Q: What is the target?

A: It is an N-acetylmuramoyl-L-alanine amidase domain-containing protein from Lachnospiraceae, possibly just one domain of it.

Q: The target sequence is: MKLIQKYLTKSGCYRAGRKIAVKGLMIHSVGCPQPRASAFISNWDKADAGACVHAIVEPGGDVYQLLPWDCRGWHCGGDANETHIGVEMTEPATIRYTGGAD

The starting design, an 87-residue minibinder, is: MSEKFELNKKFIFEIDFENLEESKKQIDKDPDIRASIERDGNILKIILDFPYKKEGSEYYSTPTLIIKFELDDEGKTGKLIEIEFSN

Where is the site?

A: It spans several largely hydrophobic target strands, including L25, I27, V57, V63 and I85, and nearby loops bearing V22, W69 and Y97. The binder's first strand pairs with the target backbone between K23 and S29. Every structure and binding effect described here is computed, not measured.

Q: What does L7F do? The binder's L7 sits in a loop with no steady target contact.

A: Predicted affinity is unchanged, so the start remains the parent, the design each candidate is built on and compared with. F7 lies against the target's S29 and E91 and forms backbone hydrogen bonds with S29 and G31, to no evident benefit.

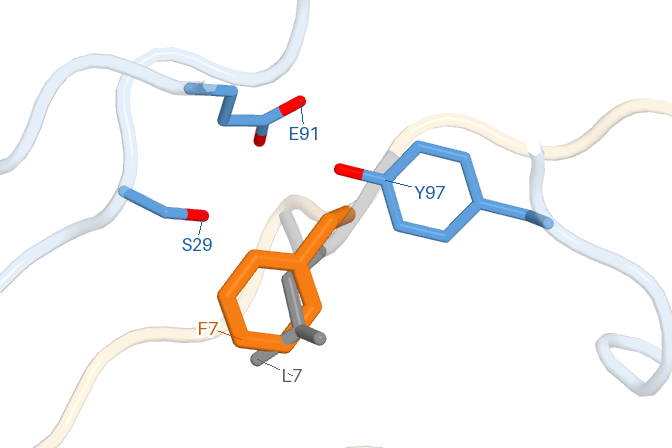
L7F beside target S29, E91 and Y97, with the old side chain gray, the new one orange and target residues blue. Each close-up shows one of several predicted models, with close polar atoms joined by dashes; the discussion ignores those that don't recur across predictions.

Q: And I83L? In the binder's fifth strand, I83 rests on the target's V63 and W69.

A: The predicted effect is negative. L83 keeps V63 but loses W69, and the binder's N8 loses its hydrogen bond to target H28. Leucine is as large as isoleucine but branches farther from the backbone, so shape probably matters here.

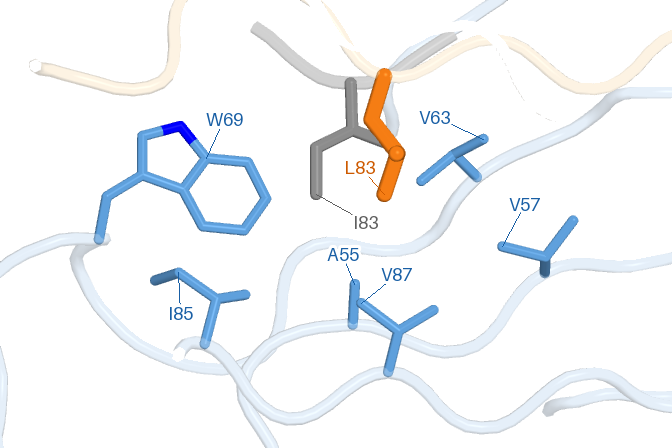
I83L with target V63, W69 and I85.

Q: What about E82D, next door? The binder's E82 only grazes the target's W69.

A: It makes no clear difference in silico. D82 brushes target L3 and W69, while the binder's I15 and F69 lose some packing. Keeping the charge at such a marginal contact seems to change little.

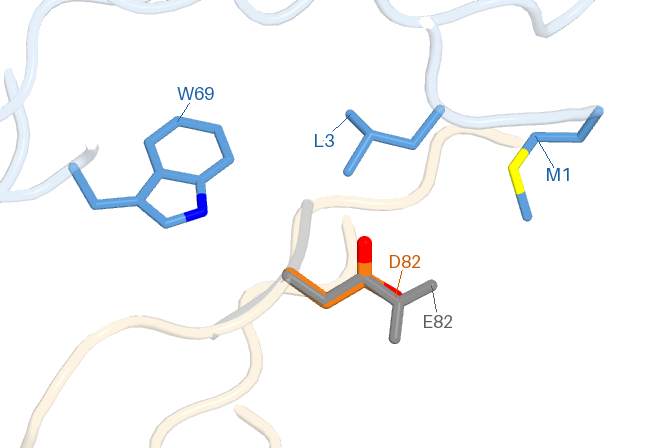
E82D near target M1, L3 and W69.

Q: How does E55T fare? E55 is a binder loop residue in faint contact with target T94 and Y97.

A: The predicted effect is neutral. T55 has no steady contact, and the pose shifts, bringing the binder's Y59 onto target P35 and P59 while K9 loses its backbone bond to target S29. Gains and losses may cancel.

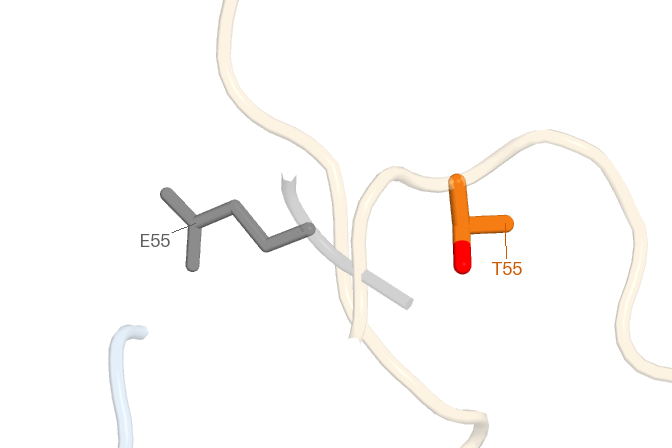
E55T, with the old binder laid onto the new pose and no target residue close enough to draw.

Q: What happens with L65F? L65, in the binder's fourth strand, lies against the target's I27.

A: This candidate underperforms in silico. F65 reaches target V57 and V87 as well as I27, but the binder's N8 and K9 lose their hydrogen bonds to target H28 and S29. The ring may be too bulky to fit without disturbing contacts elsewhere.

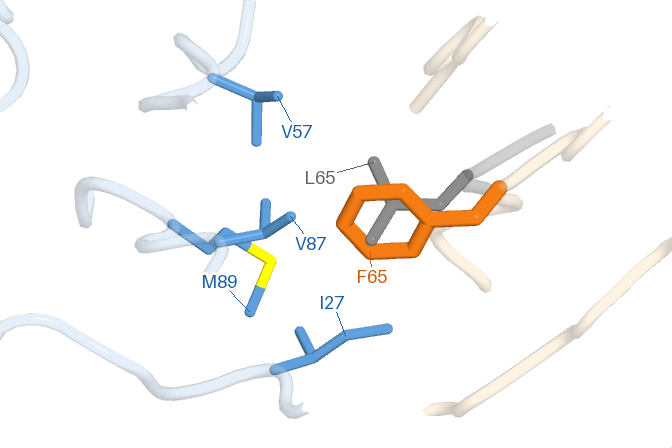
L65F among target I27, V57, V87 and M89.

Q: What of I83V, at the binder isoleucine that touches target V63 and W69?

A: Predicted affinity falls. V83 keeps W69 but loses V63, and the pose moves, taking the binder's F13 off target I27. Leucine and valine each retain a different partner, which suggests that spanning both takes isoleucine's length and branching together.

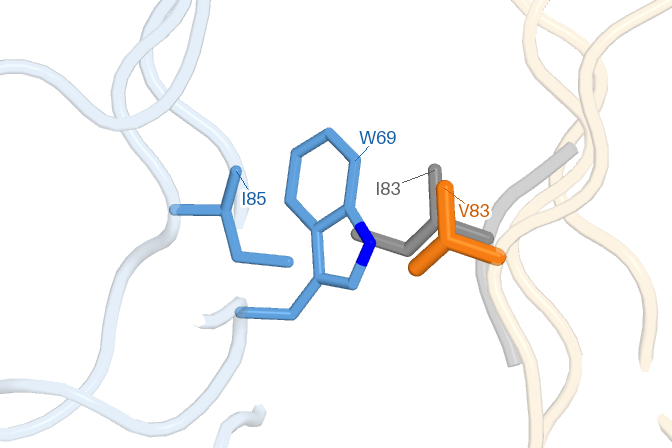
I83V near target W69 and I85, with the old binder laid onto the new pose.

Q: And Y52I? Y52 is in a binder loop and makes no steady contact with the target.

A: The swap is expected to hurt. I52 makes no steady contact either, yet the backbone pairing slips: the binder's N8 replaces K9 opposite target S29, and K10 pairs with target I27. Local contacts don't explain this, though the tyrosine may support the binder's own shape.

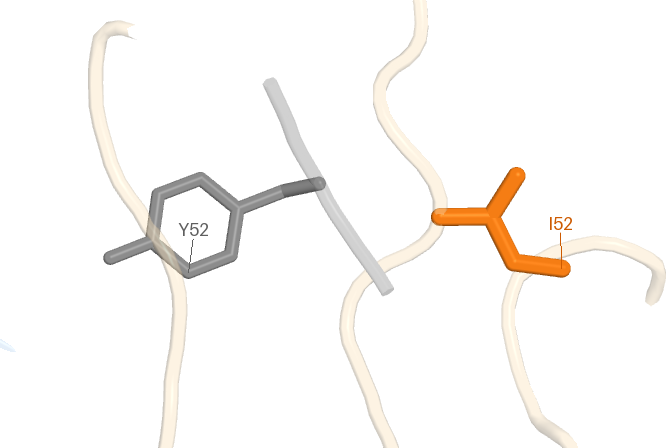
Y52I, with the old binder laid onto the new pose and no target residue in drawing range.

Q: What does N8I do? From its loop, the binder's N8 hydrogen-bonds to target H28 and touches G31.

A: Predicted affinity rises, and this candidate becomes the parent. I8 settles against target E91 and Y97, and the first strand slides along the target by two residues. The binder's F11 now pairs with S29 instead of I27, and F13 with I27 instead of L25. Trading a polar anchor for a hydrophobic side chain plausibly favors this new alignment.

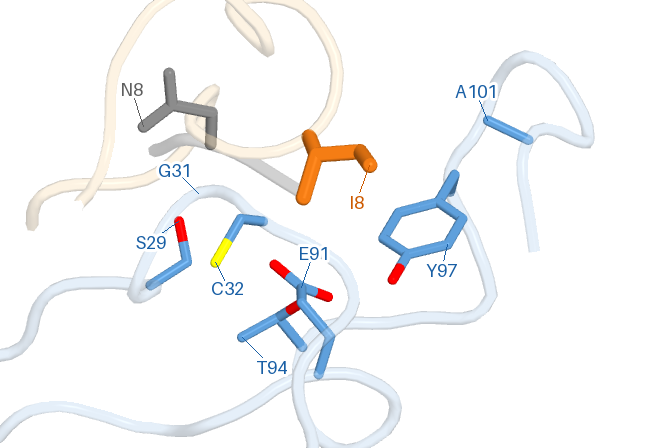
N8I with target S29, G31, E91 and Y97.

Q: How does L7F do on this parent, where the binder's L7 again lacks a steady contact?

A: Predicted affinity holds level, and the swap is not kept. F7 just skims the target's E91. A ring here appears to add little in either alignment.

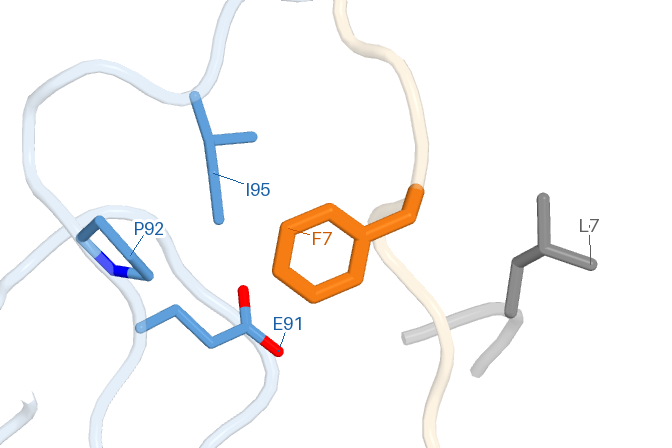
L7F near target E91, P92 and I95, with the old binder laid onto the new pose.

Q: What about L48V? L48, in the binder's third strand, now leans on target I27.

A: It performs like the parent in silico. The pose adjusts so that V48 meets target M89, while the binder's I46 reaches L25 and its L65 reaches V57. The broad hydrophobic surface seems to offer alternative ways to pack.

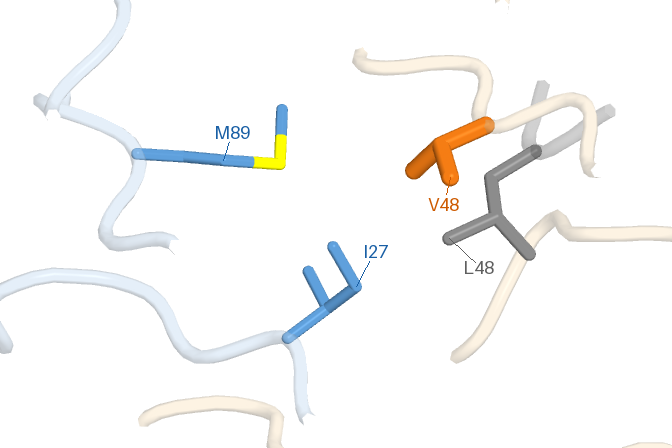
L48V with target I27 and M89.

Q: And F13I? In the first strand, the binder's F13 makes a backbone hydrogen bond with target I27.

A: This candidate outperforms the parent in silico and takes its place, carrying N8I+F13I. I13 keeps the backbone bond, and the binder's L48 comes off target I27, so the contacts don't account for the gain. Isoleucine's beta-branched side chain favors strands and may steady the pairing.

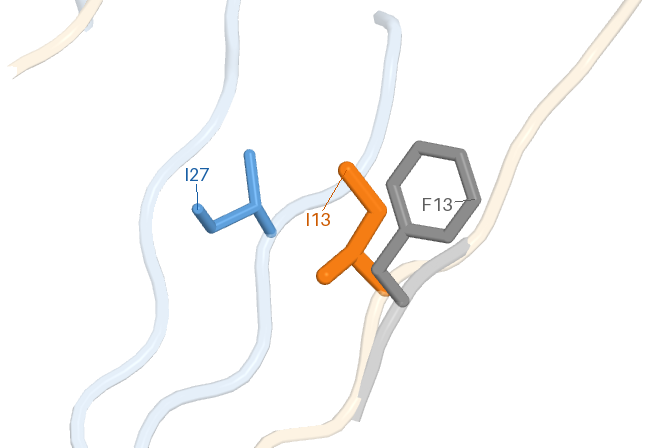
F13I beside target I27.

Q: What comes of L65Y? The binder's L65 now only lightly touches target I27, V57 and M89.

A: The predicted effect is negative. Y65 presses on V57 and M89, but the binder's F85 loses M89 and its I12 loses target H28. As with phenylalanine, a ring here gains contacts while others are lost, which points to crowding.

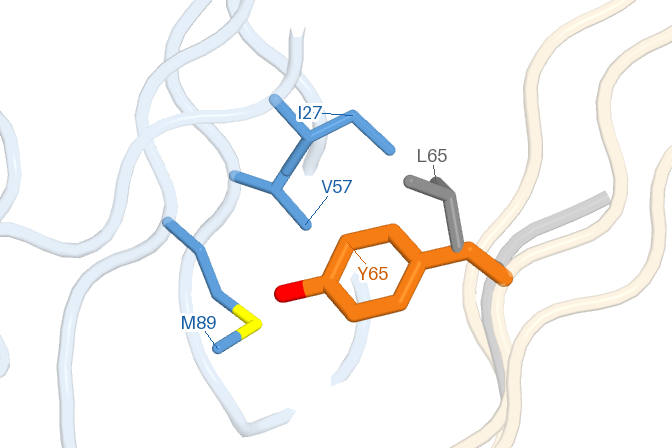
L65Y among target I27, V57 and M89.

Q: How about I67E? I67, in the binder's fourth strand, sits against target L25.

A: Predicted affinity falls sharply. E67 still touches L25, but the pose shifts and the binder's F69 loses both L25 and I85 on the target. Burying a carboxylate among hydrophobic side chains, with no opposite charge to meet it, is the likely cost.

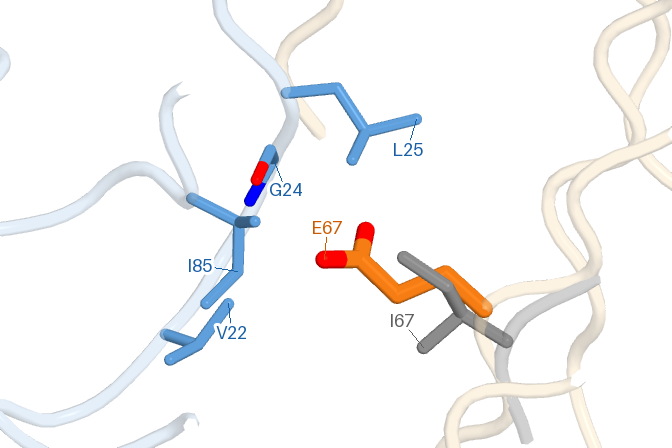
I67E with target V22, L25 and I85, the old binder laid onto the new pose.

Q: What does E84Y do? The binder's E84, in the fifth strand, contacts target M1.

A: It is expected neither to help nor to hurt. Y84 also rests on M1, while the binder's F5 loses target P33. Since an acid and an aromatic do equally well, this position is probably fairly exposed.

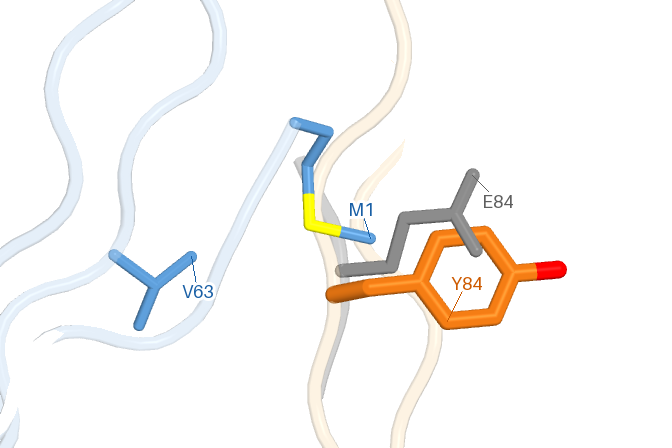
E84Y near target M1 and V63.

Q: And F17S? This binder loop residue covers target V22, K23 and G24, and its backbone bonds with that of K23.

A: The candidate underperforms in silico. S17 keeps the backbone bond and adds a hydrogen bond of its own to the K23 backbone, but the ring's packing is gone. The pose shifts, and the binder's F69 leaves target I85. A small polar group apparently cannot replace that hydrophobic cover.

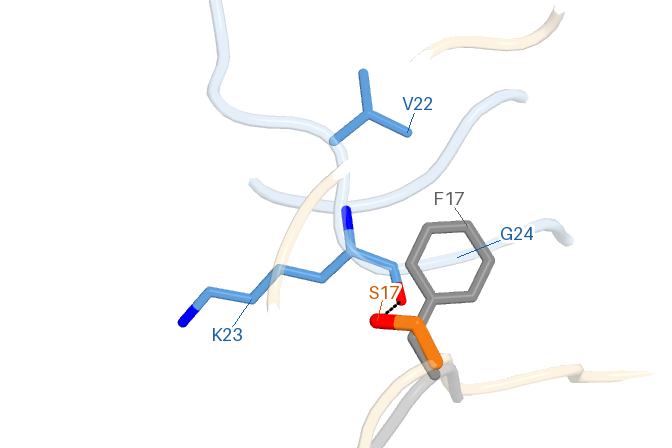
F17S with target V22, K23 and G24.

Q: What happens with F11Q? In the first strand, the binder's F11 lies against target I27, H28, S29 and M89, and has backbone hydrogen bonds with S29.

A: Predicted affinity stays about the same, and the parent stands. In a shifted pose, Q11 makes only glancing contact with I27, H28 and S29. The contacts don't explain why losing so much costs so little.

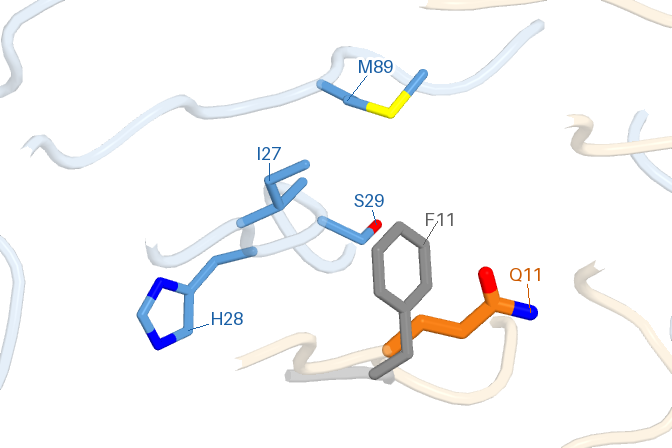
F11Q with target I27, H28, S29 and M89.

Q: What about I13Q? The binder's I13 pairs through its backbone with target I27.

A: This swap is expected to hurt. Q13 preserves that bond, but the pose moves and the binder's F11 loses its hydrogen bonds to target S29. Phenylalanine and glutamine both trail isoleucine while making the same backbone bond, so a compact, strand-favoring hydrophobic residue probably holds the strand best.

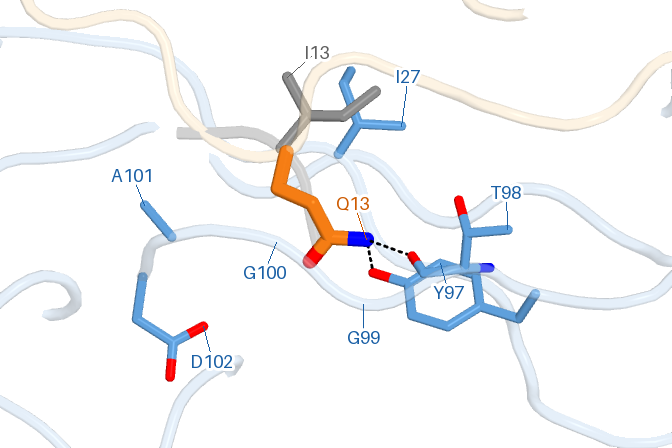
I13Q with target I27, Y97 and T98.

Q: Which design is best overall?

A: It is N8I+F13I, which far outperforms the start in silico and has a confidently predicted interface. Its sequence is: MSEKFELIKKFIIEIDFENLEESKKQIDKDPDIRASIERDGNILKIILDFPYKKEGSEYYSTPTLIIKFELDDEGKTGKLIEIEFSN

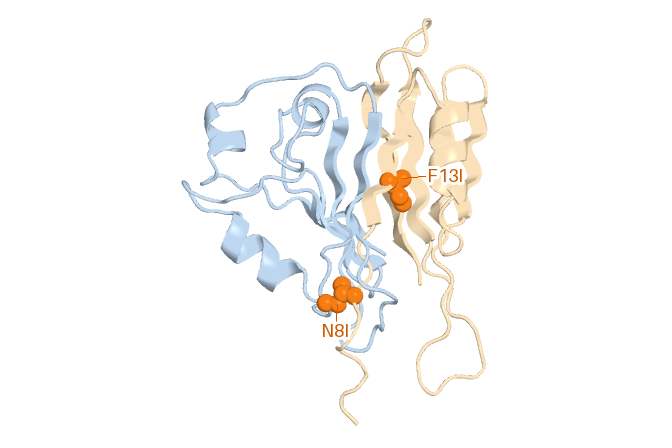
The whole final complex, with the target pale blue, the binder pale orange and the side chains that differ from the start as orange spheres.

Q: So what does this target want from a binder?

A: The predictions favor a strand paired along the target's backbone, with binder residues 11, 13, 15 and 17 opposite target S29, I27, L25 and K23. They prefer isoleucine at binder position 8, which lies against target G31 in the final model, and at position 13.

They also favor hydrophobic cover: F17 over the target's V22 to G24, I67 on its L25, and I83 spanning its V63 and W69. The binder's F69, L80 and F85 extend that cover, although no swap tests them. Binder positions 7, 11, 48, 55, 82 and 84 tolerate the swaps tried.

Above all, the predictions argue against a negative charge at binder position 67. They also disfavor aromatic rings at 65, leucine or valine at 83, glutamine at 13, serine at 17 and isoleucine in place of Y52, even where a swap brings new contacts.